Q: The target is a DUF2267 domain-containing protein from Bacteria candidate phyla.

Target sequence: MTTLTFYRKVIEESGQANREAAKRATAAVLHALRDRLTADEADQVAAQLPRELKGLWEAGEGPGRRPVKMHRKEFYERVKAEAGLASLRESRWYTVAVFTALKEQLSPGEAGDVQAQLPKDLKEVWEEA

Starting minibinder: SLTPRVAPAARRQFARVAARKHGPGADVDPERLDRERRAFMRKQDRLDRENDLIDAGLLPWPA

Computed backbone of the complex, before any changes:
Amino acid sequence: MTTLTFYRKVIEESGQANREAAKRATAAVLHALRDRLTADEADQVAAQLPRELKGLWEAGEGPGRRPVKMHRKEFYERVKAEAGLASLRESRWYTVAVFTALKEQLSPGEAGDVQAQLPKDLKEVWEEA
Amino acid sequence: SLTPRVAPAARRQFARVAARKHGPGADVDPERLDRERRAFMRKQDRLDRENDLIDAGLLPWPA
């Protein structure tokens, strides 16, 4: 899918009409997910993204990055902080929305590889998105 | 807002979860599917409530 279609899906799935907030939340969710994954897995995800989203995914990533240990609470807190969201409820809603759009972009094999690197509580969120 | 909002993706999520579990277009007992849908919706409400309590400082963490 295109970057525009990706954001349109995020807006639809999150129930949020604010396009600028949806873009900030997309970046925050992608960064939290990338930071949870190994560098090799993050590179494989990036290879399946359209150019603008690949740039967004890769932004701020330094050489030698190691996976950040995080569970669902920490994930939602990182999203809330980076995107400037009012609540963890909104973090969850945007996380579900972005994971849904991302899973439509990724091959089934790549989506399975991402799922395998998630802790149980985030694996559940990924599965149900 | 202090008024709870329904998770906007919840119906679409259930539709996807059910399709993955049973297969697309499967003939599933409607009463079973409705029980599964209600359970899924209760889970979504619980997850939202847990996050509200964390935001309010009312859900303690283990030491």

A: All structures and binding changes here come from a model's predictions for each variant, not from measurements.

Q: Is predicted binding lower or higher after mutating the binder's arginine 20 to phenylalanine and phenylalanine 40 to leucine?

A: Far lower. Arg20, in the first helix, hydrogen-bonds to the backbone of the target's Glu127 and Ala129, which phenylalanine's ring cannot do. Phe40, in the second, rests against target Glu128. The variant cannot be placed reliably, so its contacts offer no explanation.

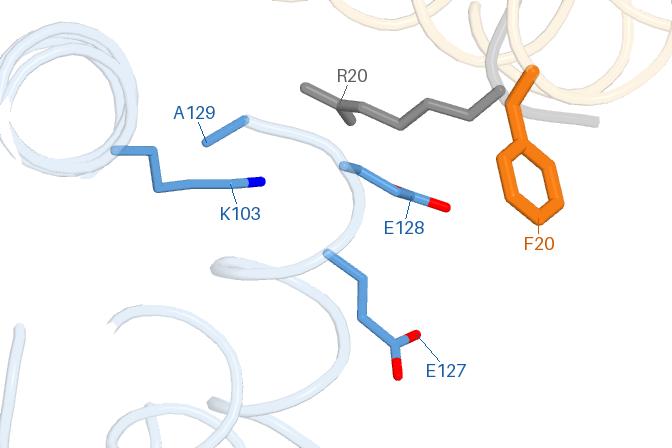
Arginine 20 to phenylalanine, overlaid on the earlier pose near target Lys103 and Glu127 to Ala129, with the old side chain gray, the new orange and the target blue. The close-ups each come from a single predicted structure, whose polar contacts are dashed; the text goes by what most predictions agree on, which may be fewer bonds.

Q: Are phenylalanine 40 to asparagine and glutamine 44 to leucine harmful or helpful?

A: Very harmful, the model predicts. Asparagine removes the ring beside target Glu128, and leucine lacks the amide with which Gln44, also in the second helix, hydrogen-bonds to target Arg92. Either could matter, but the pose is too uncertain to tell.

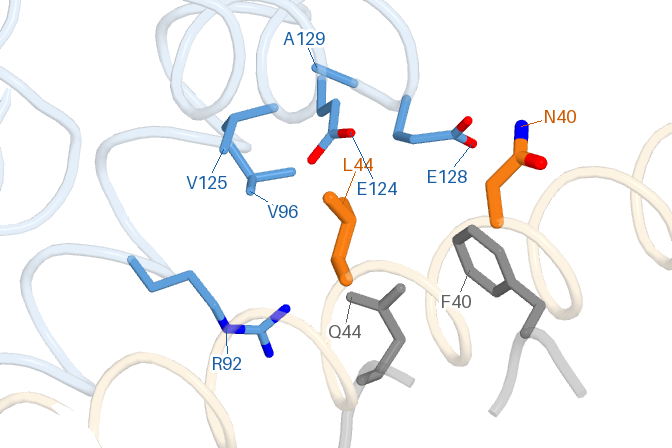
Phenylalanine 40 to asparagine and glutamine 44 to leucine, near target Arg92 and Glu128.

Q: Suppose someone swaps arginine 12 to lysine and arginine 20 to methionine. Is that an upgrade?

A: No, a predicted downgrade. Arg12, in the first helix, forms a salt bridge with target Glu13 and a hydrogen bond to the backbone of target Glu12. Lysine keeps the charge but only grazes Glu13. Met20 loses arginine's hydrogen bonds and just brushes target Glu127.

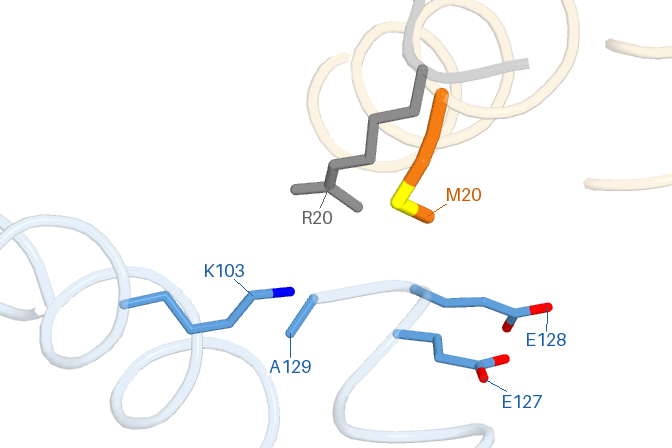
Arginine 20 to methionine, near target Glu127 to Ala129.

Q: Does computed binding fall or rise with arginine 20 to glutamine and lysine 43 to glycine?

A: It falls. Glutamine can donate hydrogen bonds, but it is shorter and hardly reaches target Glu127. Glycine removes Lys43's salt bridges from the second helix to target Glu124 and Glu128. Binder Asp48 also loses its salt bridge with target Arg89.

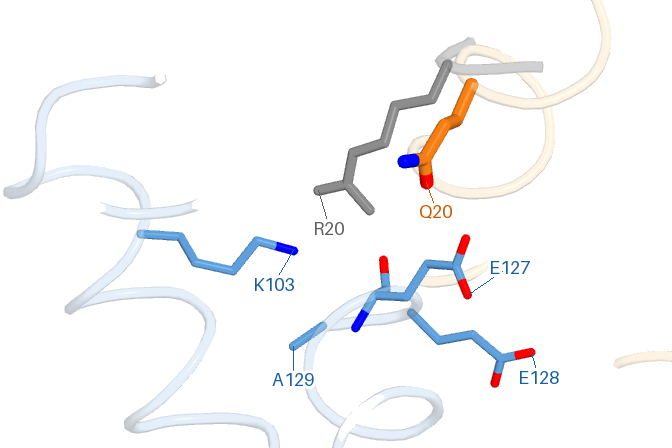
Arginine 20 to glutamine, near target Glu127 to Ala129.

Q: Does aspartate 48 to valine hurt or help?

A: It is predicted to hurt badly. From the second helix, Asp48 forms salt bridges with the target's Arg89 and Arg92 and a hydrogen bond with its Trp93. Valine still lies against Arg89 and Trp93 but makes none of those bonds, suggesting that this pocket needs a charged partner.

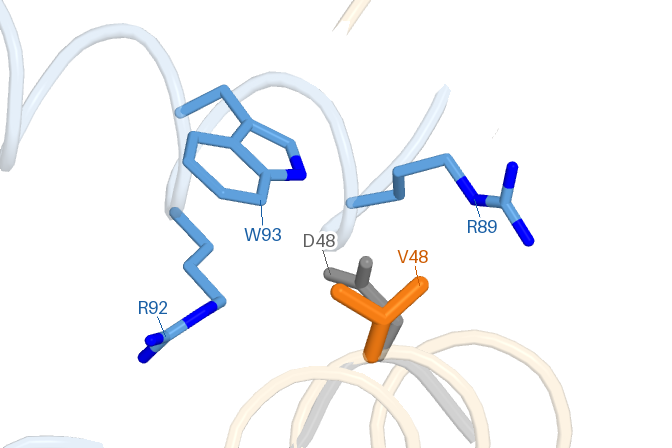
Aspartate 48 to valine, near target Arg89, Arg92 and Trp93.

Q: Would glutamine 13 to leucine be an upgrade?

A: Yes, a predicted upgrade, and it becomes the best design so far. Gln13, in the first helix, touches target Val96 and hydrogen-bonds to the backbone of target Glu128. Leucine gives up that bond but nestles against Val96, Glu128 and Ala129, so a nonpolar side chain seems to fit better. Binder Arg20 and Gln44 also gain hydrogen bonds to Glu128.

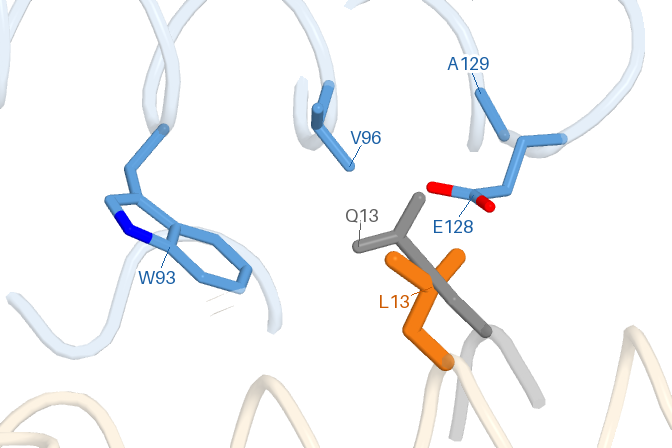
Glutamine 13 to leucine, near target Val96, Glu128 and Ala129.

Q: With Leu13 in place, is predicted binding lower or higher after glutamine 44 to valine and aspartate 55 to serine?

A: Much lower. Valine's side chain cannot reproduce Gln44's hydrogen bonds to target Arg92 and Glu128. Asp55, late in the second helix, pairs with target Lys80 and hydrogen-bonds to the backbone of target Leu88, and serine lacks its charge. With no dependable pose, these remain possible causes only.

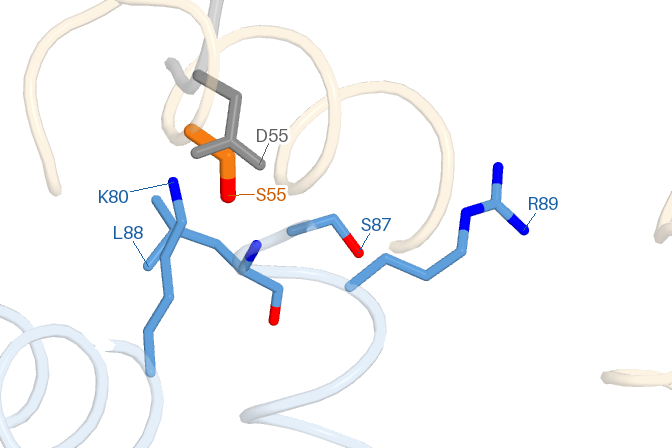
Aspartate 55 to serine, overlaid on the earlier pose near target Lys80, Ser87 and Leu88.

Q: Are proline 24 to alanine and proline 62 to serine harmful or helpful?

A: Neither, apparently, in the prediction, so both prolines stay. They sit in binder loops, Pro24 with no lasting target contact and Pro62 only skimming target Arg72. Neither replacement engages the target, so there is probably little to gain or lose.

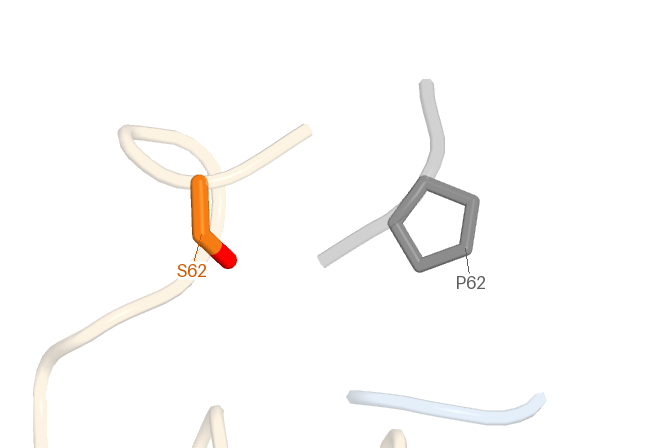
Proline 62 to serine, with the old binder overlaid on the new pose and no target residue close enough to draw.

Q: Suppose someone tries alanine 9 to valine and arginine 20 to glycine. Is that an upgrade?

A: No, the model expects a downgrade. Val9, in the first helix, keeps alanine's contact with target Glu13 and adds target Trp93, but Gly20 loses every bond to the target's tail. Each design replacing Arg20 has fared worse, which suggests that its reach and hydrogen bonding matter, though it never changes alone.

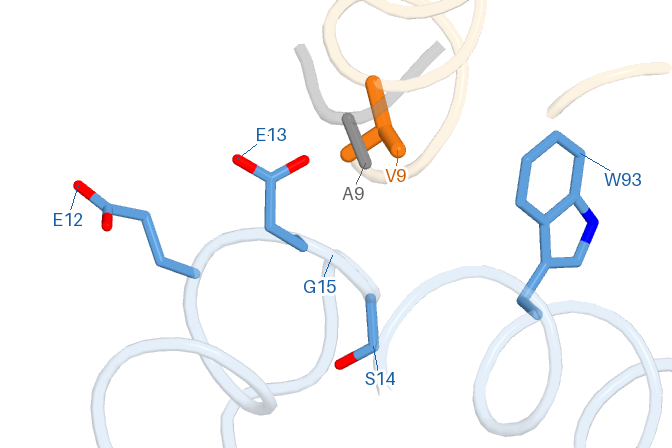
Alanine 9 to valine, near target Glu13 and Trp93.

Q: Is computed binding lower or higher after aspartate 48 to leucine?

A: Far lower. Leucine touches the target's Arg89, Arg92 and Trp93, but without aspartate's salt bridges or hydrogen bond, and binder Gln44 loses hydrogen bonds too. As with valine, nonpolar contact seems a poor substitute for charge pairing.

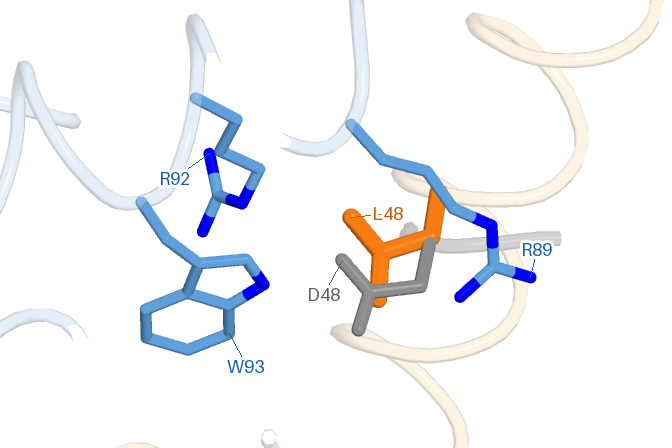
Aspartate 48 to leucine, near target Arg89, Arg92 and Trp93.

Q: Do proline 8 to alanine and asparagine 51 to serine hurt or help?

A: They help in the prediction, and both join Leu13 in the best design so far. In the second helix, Ser51 keeps asparagine's contact with target Leu88 and adds target Arg89. Position 8 makes no stable contact just before or after this change, but alanine may let the first helix settle differently, as binder Arg5 and Val6 now meet target Ala17 and Gly15, respectively. The credit cannot be divided.

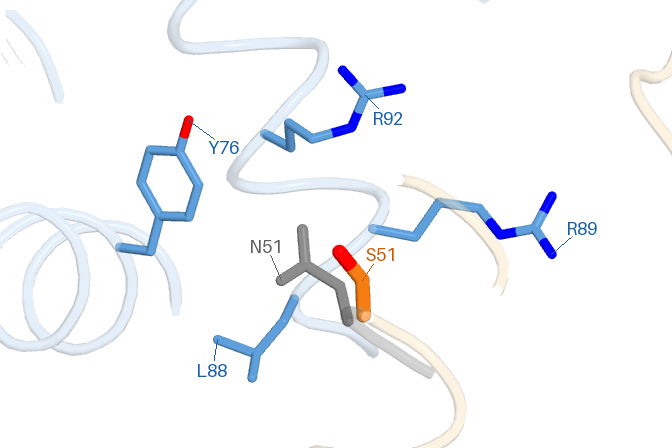
Asparagine 51 to serine, near target Leu88 and Arg89.

Q: On that background, would alanine 9 to histidine and leucine 47 to valine be an upgrade?

A: No, a large predicted downgrade. Val47, in the second helix, keeps leucine's contact with target Arg92. His9 goes beyond alanine's touch on target Glu13, spreading from Glu12 to Gly15 and hydrogen-bonding to their backbone. However, binder Arg5, Val6 and Ala10 lose contacts, so the ring may push the first helix out of place.

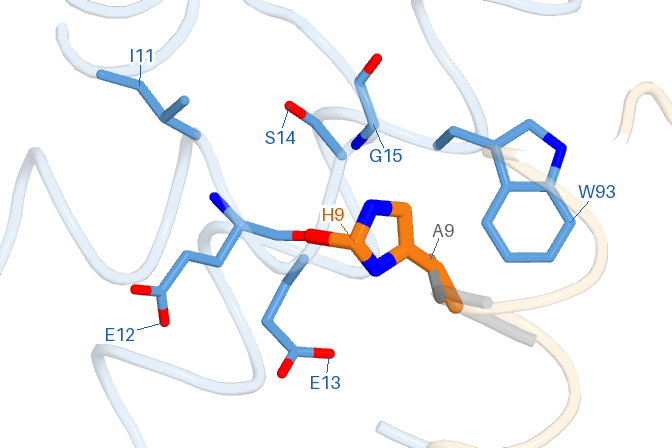
Alanine 9 to histidine, near target Glu12 to Gly15.

Q: Does predicted binding fall or rise with glutamine 44 to glycine?

A: It falls sharply. The backbone hydrogen bond to target Arg92 survives, but the side-chain bond and the contact with target Trp93 go, and binder Leu13 and Phe40 slip off target Glu128. Glycine may also loosen the helix, but similar losses in the leucine and valine designs point to the amide.

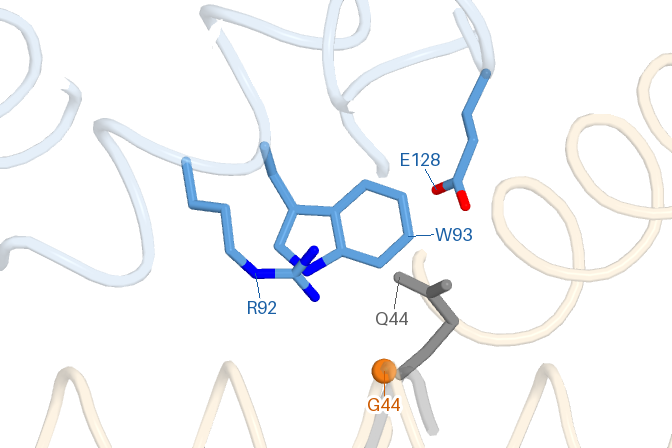
Glutamine 44 to glycine, near target Arg92, Trp93 and Glu128.

Q: Is leucine 47 to valine harmful or helpful on its own?

A: Neither, by the prediction, and Leu47 stays. Both side chains rest against target Arg92, so the smaller one seems sufficient. That makes His9 the likely cause of the earlier paired design's drop.

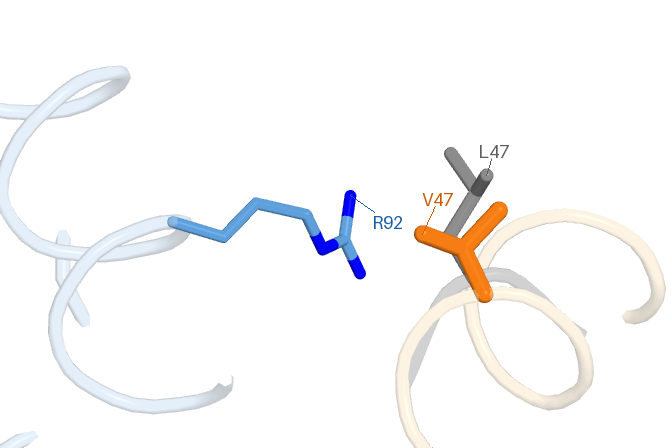
Leucine 47 to valine, beside target Arg92.

Q: Suppose someone swaps valine 17 to alanine. Is that an upgrade?

A: No, more of a wash in the model, so Val17 stays. It leans on target Glu128 from the first helix, whereas alanine scarcely reaches it. Binder Gln44 regains a hydrogen bond to Glu128 while binder Arg16 loses one to target Thr100, and these shifts may offset each other.

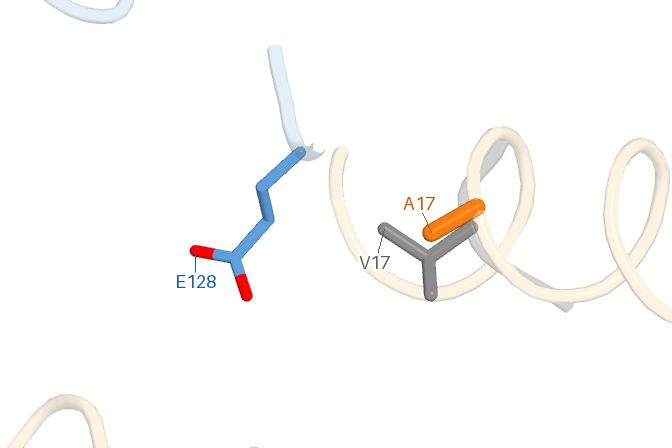
Valine 17 to alanine, beside target Glu128.

Q: Is expected binding lower or higher after lysine 43 to tyrosine and aspartate 48 to phenylalanine?

A: Much lower. Tyr43 trades the salt bridge with target Glu128 for a glancing touch. Phe48 lies against target Arg89 and Trp93 without aspartate's polar bonds. The other Asp48 mutations suggest that this loss could be enough by itself.

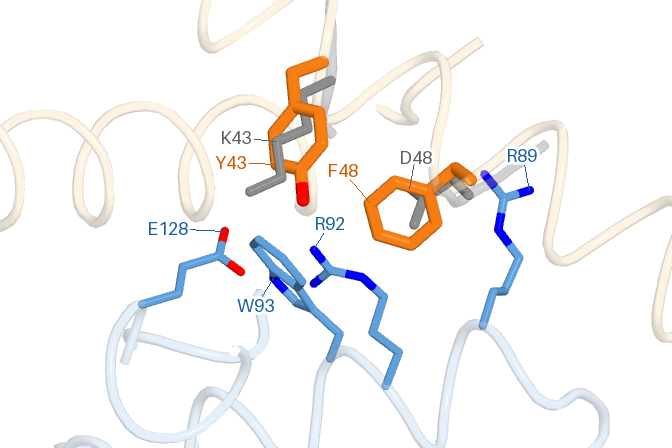
Lysine 43 to tyrosine and aspartate 48 to phenylalanine, near target Arg89, Arg92, Trp93 and Glu128.

Q: Are arginine 16 to lysine and leucine 47 to tryptophan harmful or helpful?

A: Harmful, according to the prediction. Lys16, in the first helix, keeps arginine's salt bridge with target Glu13 but drops the hydrogen bond to target Thr100. Trp47 touches target Arg72 as well as Arg92. The Thr100 bond also disappears in the alanine 17 design at no net cost, so the contacts leave the cause unclear.

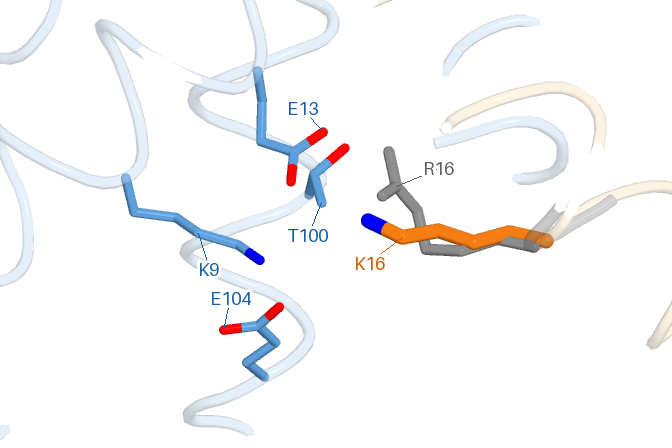
Arginine 16 to lysine, near target Lys9, Glu13 and Thr100.

Q: Which design is best overall?

A: The one combining glutamine 13 to leucine, proline 8 to alanine and asparagine 51 to serine. Its predicted binding is far better than the starting design's, and its interface is modelled with confidence.

Final sequence: SLTPRVAAAARRLFARVAARKHGPGADVDPERLDRERRAFMRKQDRLDRESDLIDAGLLPWPA

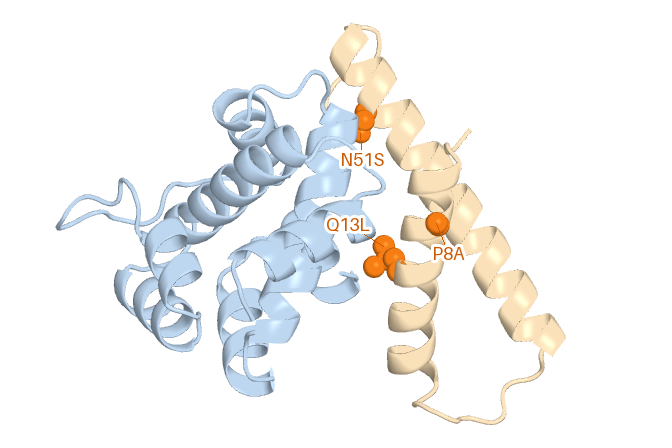
The final complex, with the target pale blue, the binder pale orange and the side chains that differ from the start as orange spheres.

Q: What does this target want from a binder?

A: The predictions favor a polar core on the binder's second helix: a negative charge at 48 facing target Arg89, Arg92 and Trp93, and a hydrogen-bonding glutamine at 44 facing Arg92. On the first helix, they favor nonpolar leucine at 13, against target Val96, and a small residue at 9. Ala8 and Ser51 are favored as a pair.

Evidence from paired mutations, which is less certain, supports keeping the binder's Arg20, Phe40 and Lys43 around the target's acidic tail, Arg12 and Arg16 by target Glu13, and Asp55 by target Lys80. Binder positions 17 and 47 tolerate the smaller residues tried, and the loop prolines seem replaceable.

The predictions argue against nonpolar residues at 48, stripping the amide from 44 and, probably, a bulky ring at 9. Extra contact appears to be worth little here when it costs a charge pair or displaces neighboring residues.